# Mutations in a nanobody designed against a Chloroflexota VOC family protein

Target, a VOC family protein from a Chloroflexota bacterium: MAEHGQMGHVEIPADDPERAKRFYGELFGWKFQAPEGYEGYHMFRAGPGEVGGAIGRRGEMARQTMVQYVSVDSIDDVAARVSGLGGEVIVPRTEVPGQGWYGVVRDSEGGEIGLWETTDQAQA

Starting nanobody (VHH), the binder: QVQLVESGGGLVQPGRSLRLSCAASGYISWSNAIAWYRQAPGKQRELVASIAFLGITGYADSVKGRFTISRDNGKNTVYLQMNSLKPEDTAVYYCNVIFTDYWGQGTQVTVSS

Modelled complex:
């Protein structure tokens, strides 16, 4: 289950996703799920059993800078506290149909952090 | 342990539609992605579509515009809506939790007049 405060997904923007995949793959041995030329989110795994993320085309499937996502119990509760802690809500709680909600905040240091609030999965 | 079961395959005429389902039992990490693959006789298994945790989708060129992947965490199920089916789409379709060994047993799709 997702826990409040859990880091999960890092989103890496790229102007040329194939060039970025080569960079990270050659330097760090990251494995990418999608083949060359696949249009979409290029999910990667950075080591066995470790949280990875995705490379996405800048301004289309990714933001302008790298964004780490953090799971939260409630984006609205987090958002209500952000300005008092020196941050700013950039993208309010936004539905991802059938999956959950995301948001983006600017932290007290000017960086962007992604927020994820999941819909509970059905038990079999 | 996650078990995946594909369903919805069948025999259809070209131009028709099918909706595949991939039902999961067990927990899938919130940051994982689900993909559909297919394998035609004598060919390698190929990626068809994927859906990431933010709802971001990707498609193989051969199905773009015709197939749609979606995910419903409330039902722990991923769907593949296949429109305008062609004989070239004939294959066994599999779902997979990306970066894991969790695969379904597959469902046959046959497109023939």
């Amino acid at each position: 289950m997702a826990e409040h405060g859990q880091m999960g997904h890092v989103e890496i923007p790229a102007d040329d996703p194939e060039r970025a995949k080569r960079f990270y793959g050659e330097l760090f041995g990251w494995k990418f799920q999608a083949p060359e030329g696949y249009e979409g989110y290029h999910m990667f795994r950075a080591g066995p059993g470790e949280v990875g993320g995705a490379i996405g085309r800048r301004g289309e499937m990714a933001r302008q800078t790298m964004v780490q996502y953090v799971s939260v119990d409630s984006i609205d509760d987090v958002a209500a506290r952000v300005s008092g802690l020196g941050g700013e809500v950039i993208v309010p709680r936004t539905e991802v149909p059938g999956q959950g909600w995301y948001g983006v905040v600017r932290d007290s240091e000017g960086g962007e952090i992604g927020l994820w609030e999941t819909t509970d999965q059905a038990q079999a | 342990q996650v078990q995946l079961v594909e369903s919805g395959g069948g025999l259809v005429q070209p131009g028709r539609s099918l909706r595949l389902s991939c039902a999961a039992s067990g927990y899938i990490s919130w940051s994982n992605a689900i993909a559909w693959y297919r394998q035609a006789p004598g060919k390698q298994r190929e990626l068809v579509a994927s859906i990431a945790f933010l709802g971001i989708t990707g498609y193989a060129d051969s199905v773009k515009g015709r197939f749609t992947i979606s995910r419903d965490n409330g039902k722990n199920t991923v769907y593949l809506q296949m429109n305008s089916l062609k004989p070239e789409d004939t294959a066994v379709y599999y779902c997979n939790v990306i970066f894991t060994d969790y695969w379904g047993q597959g469902t046959q799709v046959t497109v023939s007049s």

In the starting model, the binder's CDR1 and CDR2 lay against target strands bearing His9, Tyr41, Met43, Tyr69, Tyr102 and Trp116. CDR3 reached the target's Phe32, Gln33 and Met43 to Arg45, and the framework hydrogen-bonded to the target's Gln33 and Gln99.

All structures and binding outcomes described here were computed, not measured. Residues are numbered sequentially along each chain, without an antibody numbering scheme. Each design was made from, and compared with, the best sequence so far, called the template.

## Design 1: S31N

Ser31, in the binder's CDR1, packed against the target's His9. Carrying S31N, the binder was predicted to bind better than the starting sequence, and it became the template. Asn31 packed against the target's Gly8 and hydrogen-bonded to its backbone, while the binder's Phe99 gained contact with the target's Val51. The longer amide side chain probably reached a backbone partner that serine could not.

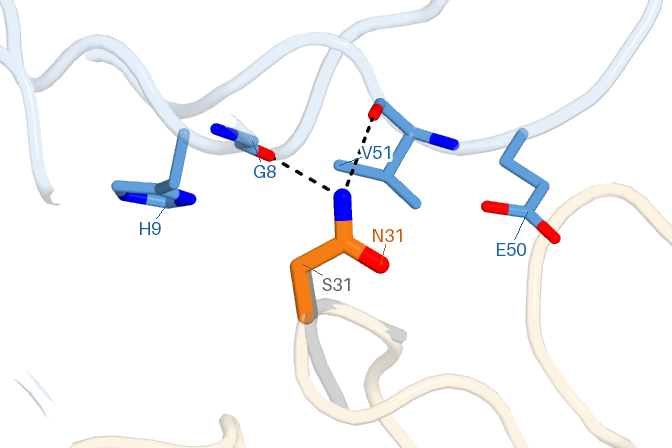
S31N near the target's Gly8, His9, Glu50 and Val51, with the old side chain in gray, the new one in orange and target residues in blue. These views use one predicted model apiece and draw its polar contacts as dashes; the text counts only contacts that most of the models share.

## Design 2: I98F

Ile98, in the binder's CDR3, rested on the target's Gln33. The modelled grip of the I98F variant neither tightened nor loosened appreciably, and the template was kept. The ring extended the packing to the target's Ala34 and Met43. Losses elsewhere may have offset this, including hydrogen bonds from the binder's Trp30 and Phe53 to the target's Gln6 and Gln99, respectively.

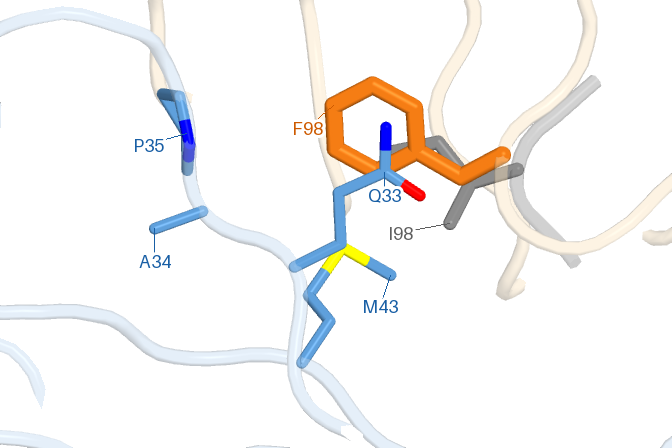
I98F beside the target's Gln33, Ala34, Pro35 and Met43.

## Design 3: F53Y, L54V and G58S

In CDR2, Phe53 packed against the target's His9, Tyr69 and Trp116, and Leu54 against Tyr41, Tyr69, Tyr102 and Trp116. The binder's Gly58 made a backbone hydrogen bond to the target's Tyr38. Together, F53Y, L54V and G58S were predicted to be strongly unfavorable. No reliable binding mode emerged. An added hydroxyl or a shortened side chain could have disturbed the aromatic patch, but the mutations' effects could not be separated.

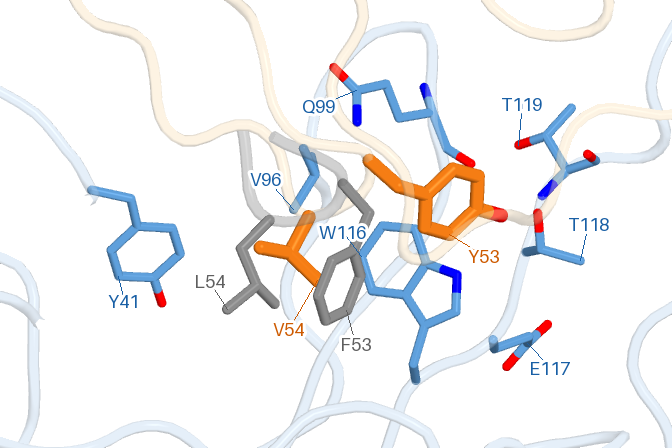
F53Y and L54V, superposed on the template pose, with the target's Tyr41, Val96, Gln99 and Trp116.

## Design 4: I28G, N31G and G55Y

The backbone of the binder's Ile28 hydrogen-bonded to the target's Gln121, Asn31 bonded to the target's Gly8, and Gly55 of CDR2 grazed the target's Val96 and Gln99. When I28G, N31G and G55Y were introduced, predicted affinity fell sharply. The binder could not be placed with confidence. Two glycines may have made CDR1 too flexible, or tyrosine may have crowded CDR2.

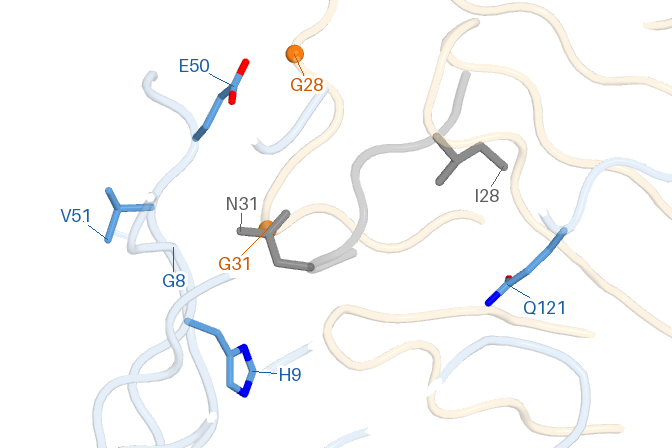
I28G and N31G near the target's Gly8, His9, Glu50 and Gln121.

## Design 5: W30Y, N32R and I98F

In CDR1, Trp30 packed against the target's Ala2, Gly8, Tyr69, Ser71 and Trp116 and hydrogen-bonded to Gln6, whereas Asn32 only brushed the target's Val51. The binder's Ile98 lay on the target's Gln33. As a result of W30Y, N32R and I98F, predicted affinity was gained, and this design became the template, with Asn31 retained.

The pose shifted. Tyr30 packed against the target's His9 and Trp116, and Phe98 against Gln33, Ala34 and Met43. Arg32 formed a salt bridge with the target's Glu50, although it also lay against the like-charged Arg45. The binder's Ser29 and Asn31 also engaged Glu50, while its Tyr27 and Ile28 released the target's Gln121. CDR1 appeared to have traded peripheral contacts for a hold on the Glu50 loop, but no single mutation could be credited from this comparison.

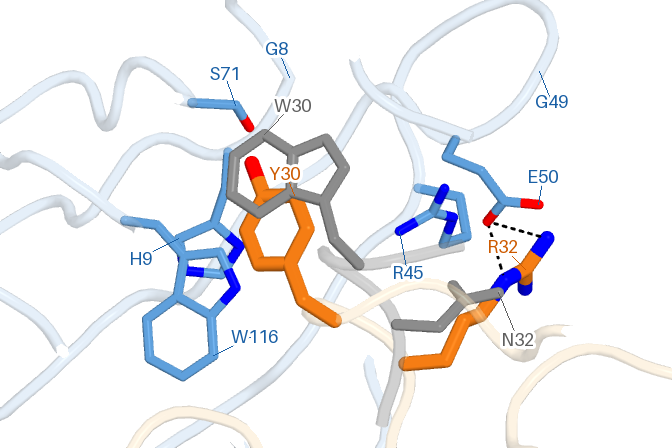
W30Y and N32R with the target's His9, Arg45, Glu50 and Trp116.

## Design 6: F53P

The binder's Phe53 sat against the target's His9, Tyr69 and Trp116. With F53P, the binder was expected to bind far worse than the template. Proline touched His9 and Met43 but reached neither Tyr69 nor Trp116, and the binder's Gly55 lost its backbone hydrogen bond to the target's Gln99. A small, rigid residue probably could not fill the space of the phenyl ring.

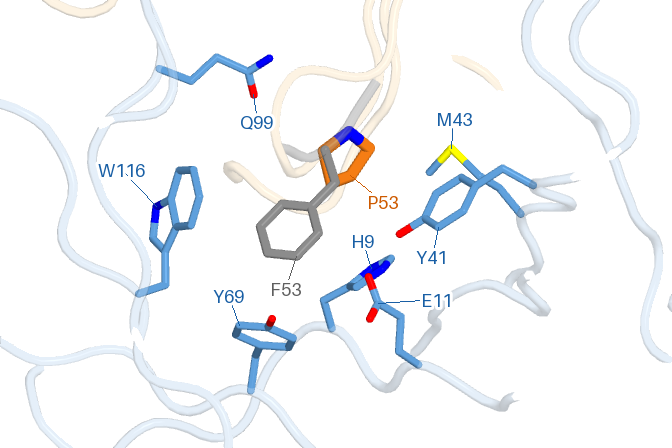
F53P among the target's His9, Met43, Tyr69 and Trp116.

## Design 7: N31S, R32Y and F98I

The binder's Asn31 bonded to the backbone of the target's Gly8 and Glu50, Arg32 paired with Glu50, and Phe98 covered the target's Gln33, Ala34 and Met43. The computed grip of the N31S, R32Y and F98I variant loosened greatly. Ser31 hydrogen-bonded to the target's His9 and Tyr32 to Glu50, but the salt bridge was gone, and Ile98 missed Ala34. The binder's Tyr37, Gly55 and Tyr59 also lost hydrogen bonds. The new polar contacts apparently did not compensate for these combined losses.

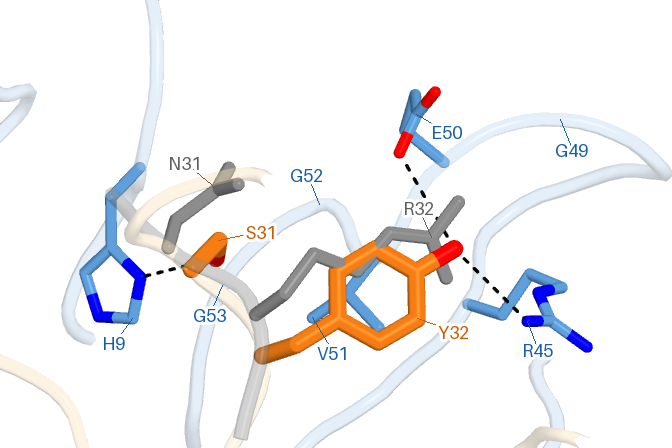
N31S and R32Y near the target's His9, Arg45, Glu50 and Val51.

## Design 8: G58D, F98Q and F99K

The binder's Gly58 lay at the edge of the target's Pro35 and Glu36. In CDR3, Phe98 packed against the target's Gln33, Ala34 and Met43, and Phe99 against Phe32, Gln33 and Met43 to Arg45. The combination of G58D, F98Q and F99K was modelled as highly unfavorable. The binder adopted a different pose, with Asp58 skimming the target's Arg45, Gln98 on Gly49 and Lys99 salt-bridged to Glu50. Removing both rings probably cost CDR3 its hydrophobic anchor, although Asp58 may have contributed.

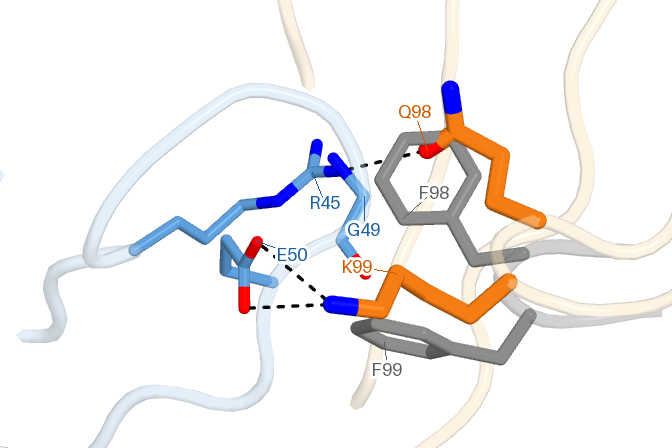
F98Q and F99K with the target's Arg45, Gly49 and Glu50, the old binder superposed on the variant's pose.

## Design 9: L54I

Leu54 of CDR2 packed against the target's Tyr102 and Trp116. When L54I was introduced, expected affinity dropped steeply, and no credible pose was obtained. Isoleucine matches leucine in size and greasiness but branches nearer the backbone, suggesting that this position depended on precise shape.

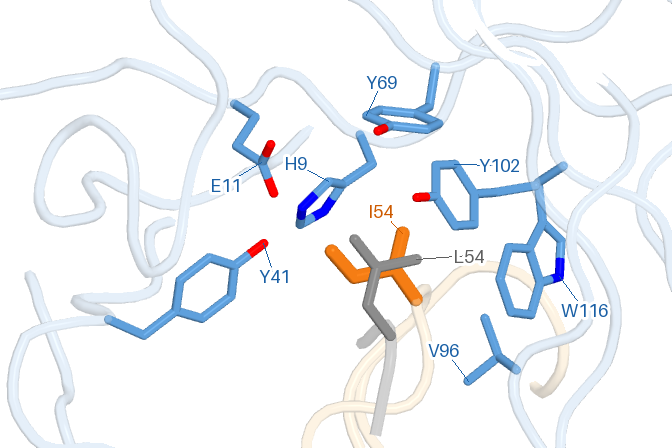
L54I near the target's Tyr41, Tyr69, Tyr102 and Trp116.

## Design 10: F98I

The binder's Phe98 spanned the target's Gln33, Ala34 and Met43. Through F98I alone, much predicted affinity was lost. Ile98 kept Gln33 and Met43 but not Ala34. CDR1 regained contact with the target's Ala2 and Gln121, while Ser29 left the target's Glu50 and both Tyr30 and Asn31 stopped packing on His9. Phenylalanine had made little difference in design 2, so its value apparently depended on Tyr30, Arg32 or both, perhaps because it steadied the shifted pose.

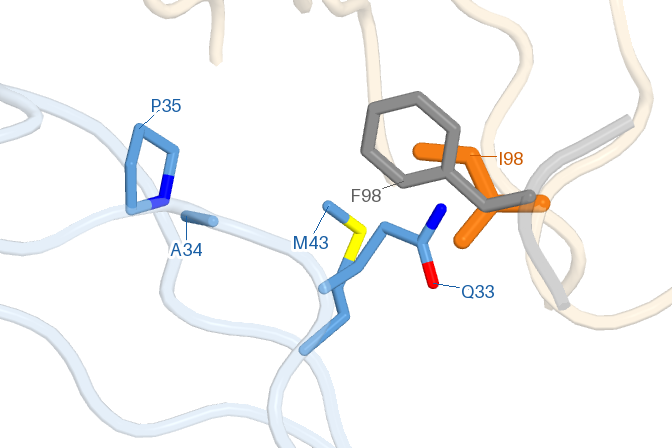
F98I beside the target's Gln33, Ala34, Pro35 and Met43.

## Design 11: A52V, I56S and T57I

In CDR2, Ala52 packed against the target's Tyr41 and Met43, Ile56 lay on Tyr38, Tyr41 and Met61, and Thr57 made marginal contact with Pro35 and Tyr38. Carrying A52V, I56S and T57I, the binder was predicted to bind much worse than the template. Its placement was uncertain. Crowding at position 52 and lost nonpolar surface at 56 were plausible causes, but neither was isolated.

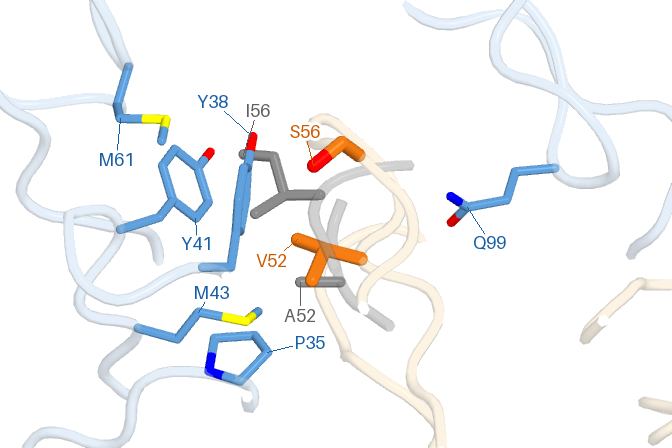
A52V and I56S with the target's Tyr38, Tyr41, Met43 and Met61.

## Design 12: Y27F, I51L and L54P

Tyr27 of CDR1 rested on the target's Met1. In CDR2, Ile51 grazed the target's Gln99 and Leu54 packed against Tyr102 and Trp116. The modelled hold of the Y27F, I51L and L54P variant weakened severely. Phe27 added contact with the target's Thr118 and Leu51 stayed peripheral, but Pro54 only skimmed the target's Tyr41 and Val96. The Arg32 salt bridge and the binder's Ala52 hydrogen bond to the target's Gln99 disappeared. Loss of leucine was a likely contributor, given design 9.

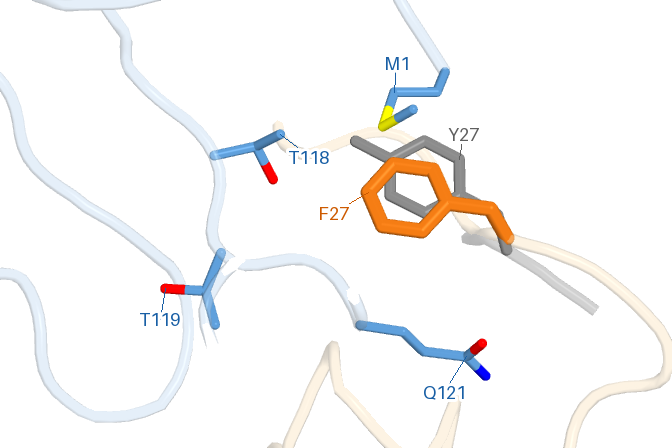
Y27F near the target's Met1, Thr118, Thr119 and Gln121.

## Design 13: I56T

The binder's Ile56 packed against the target's Tyr38, Tyr41 and Met61. I56T was computed to be very unfavorable. Threonine retained only Tyr41, and several CDR1 contacts, with the target's His9, Arg45 and Glu50, were lost. Because threonine keeps the branching of isoleucine, its smaller size and polar hydroxyl were the probable drawbacks.

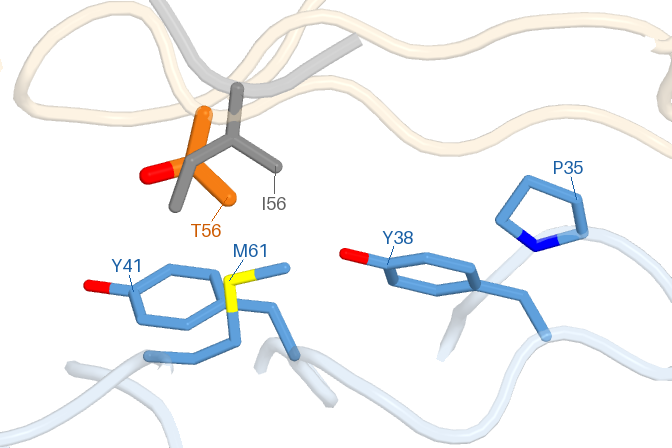
I56T beside the target's Pro35, Tyr38, Tyr41 and Met61.

## Design 14: Y30S, I51M and L54Y

The binder's Tyr30 and Leu54 both touched the target's Trp116, with Tyr30 also on His9 and Leu54 on Tyr102. The binder's Ile51 lay just within reach of the target's Gln99. Once Y30S, I51M and L54Y were introduced, predicted affinity fell sharply. No dependable complex was modelled. Shrinking one partner of Trp116 while enlarging another may have spoiled the fit, though the individual effects were unresolved.

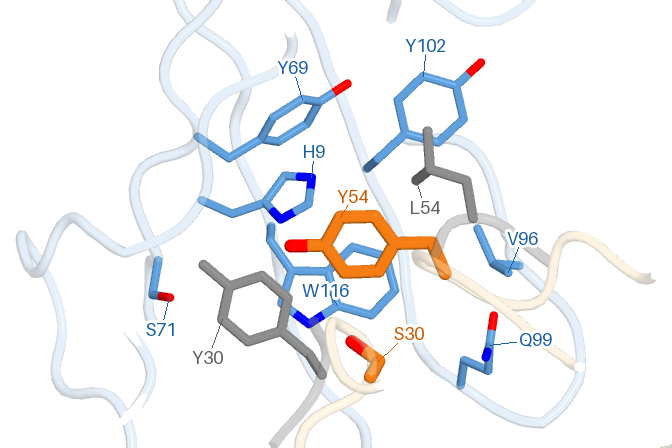
Y30S and L54Y, superposed on the template pose, with the target's His9, Tyr69, Tyr102 and Trp116.

## Design 15: F99P

Phe99 of CDR3 packed against the target's Phe32, Gln33, Met43, Phe44 and Arg45, and its backbone hydrogen-bonded to Gln33. As a result of F99P, a large loss of affinity was predicted. Proline touched only Arg45, and CDR1 lost packing on the target's His9 and Glu50. Removal of the broad ring and the backbone bond probably unsettled the whole pose.

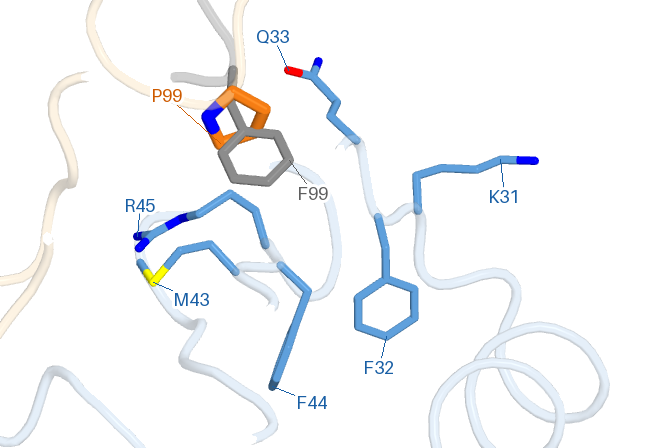
F99P with the target's Phe32, Gln33, Met43, Phe44 and Arg45.

## Design 16: A52P

The binder's Ala52 fitted against the target's Tyr41 and Met43, with a backbone hydrogen bond to the target's Gln99. With A52P, the binder was expected to bind far worse than the template. No convincing pose was found, leaving no contacts to explain the result. Proline's added bulk or constrained backbone may have distorted CDR2.

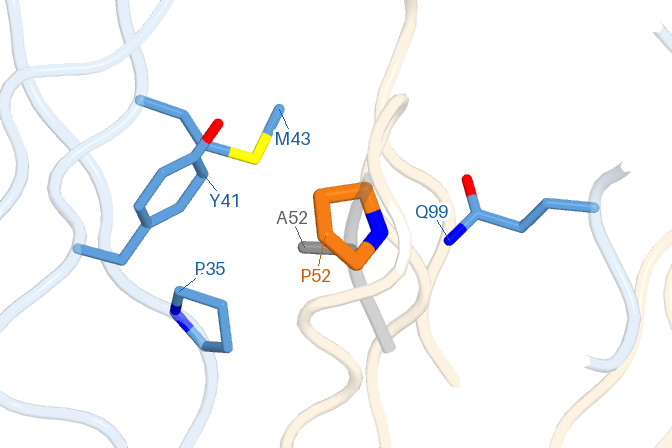
A52P near the target's Pro35, Tyr41, Met43 and Gln99.

## Design 17: S50A, I56G and F99H

Ser50 of CDR2 touched the target's Pro35 and hydrogen-bonded to the backbone of Glu36. The binder's Ile56 covered the target's Tyr38, Tyr41 and Met61, and Phe99 occupied the patch around the target's Phe32 and Phe44. The predicted grip of the S50A, I56G and F99H variant loosened drastically. Its position on the target remained unresolved. A lost hydroxyl, a deleted hydrophobic side chain and a more polar ring could each have contributed.

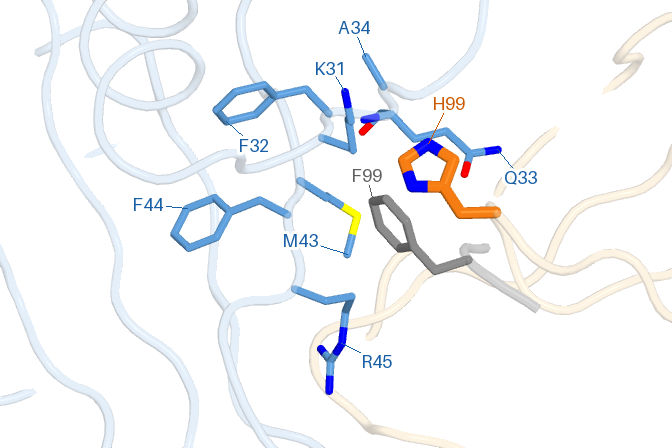
F99H, superposed on the template pose, with the target's Phe32, Gln33, Met43, Phe44 and Arg45.

## Final design and target preferences

Design 5 was the best overall, carrying W30Y, S31N, N32R and I98F. It was predicted to bind far better than the starting nanobody, although its modelled interface was only moderately confident.

Final sequence: QVQLVESGGGLVQPGRSLRLSCAASGYISYNRAIAWYRQAPGKQRELVASIAFLGITGYADSVKGRFTISRDNGKNTVYLQMNSLKPEDTAVYYCNVFFTDYWGQGTQVTVSS

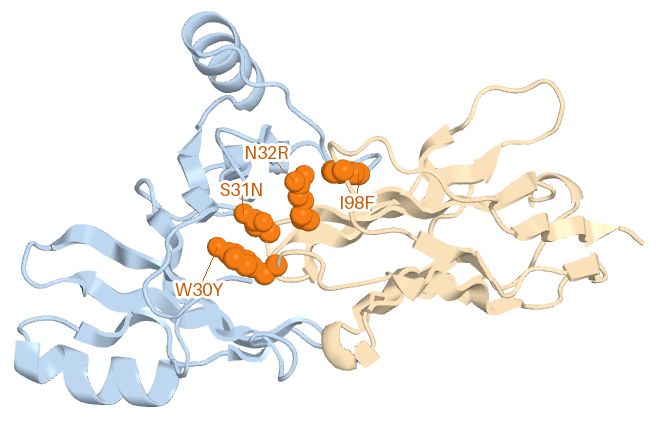
The final complex, with the target in pale blue, the binder in pale orange and side chains that differ from the start as orange spheres.

The predictions favored closely fitted hydrophobic residues in the binder's CDR2: a small Ala52 against the target's Tyr41 and Met43, Phe53 against His9, Tyr69 and Trp116, Leu54 against Tyr102 and Trp116, and Ile56 against Tyr38, Tyr41 and Met61. In CDR3, they favored phenylalanine at both 98 and 99, over the target's Gln33, Met43 and their neighbors, with Phe98 mattering only after CDR1 had changed. In CDR1, they favored Asn31 for bonding to the target's backbone. Tyr30 on the target's Trp116 and Arg32 beside its Glu50 belonged to the best combination but were never tested singly.

The models argued against proline at binder positions 52, 53 and 99, a smaller polar residue at 56, and even the conservative exchange of Leu54 for isoleucine. New polar contacts did not rescue the designs that gave up this hydrophobic packing.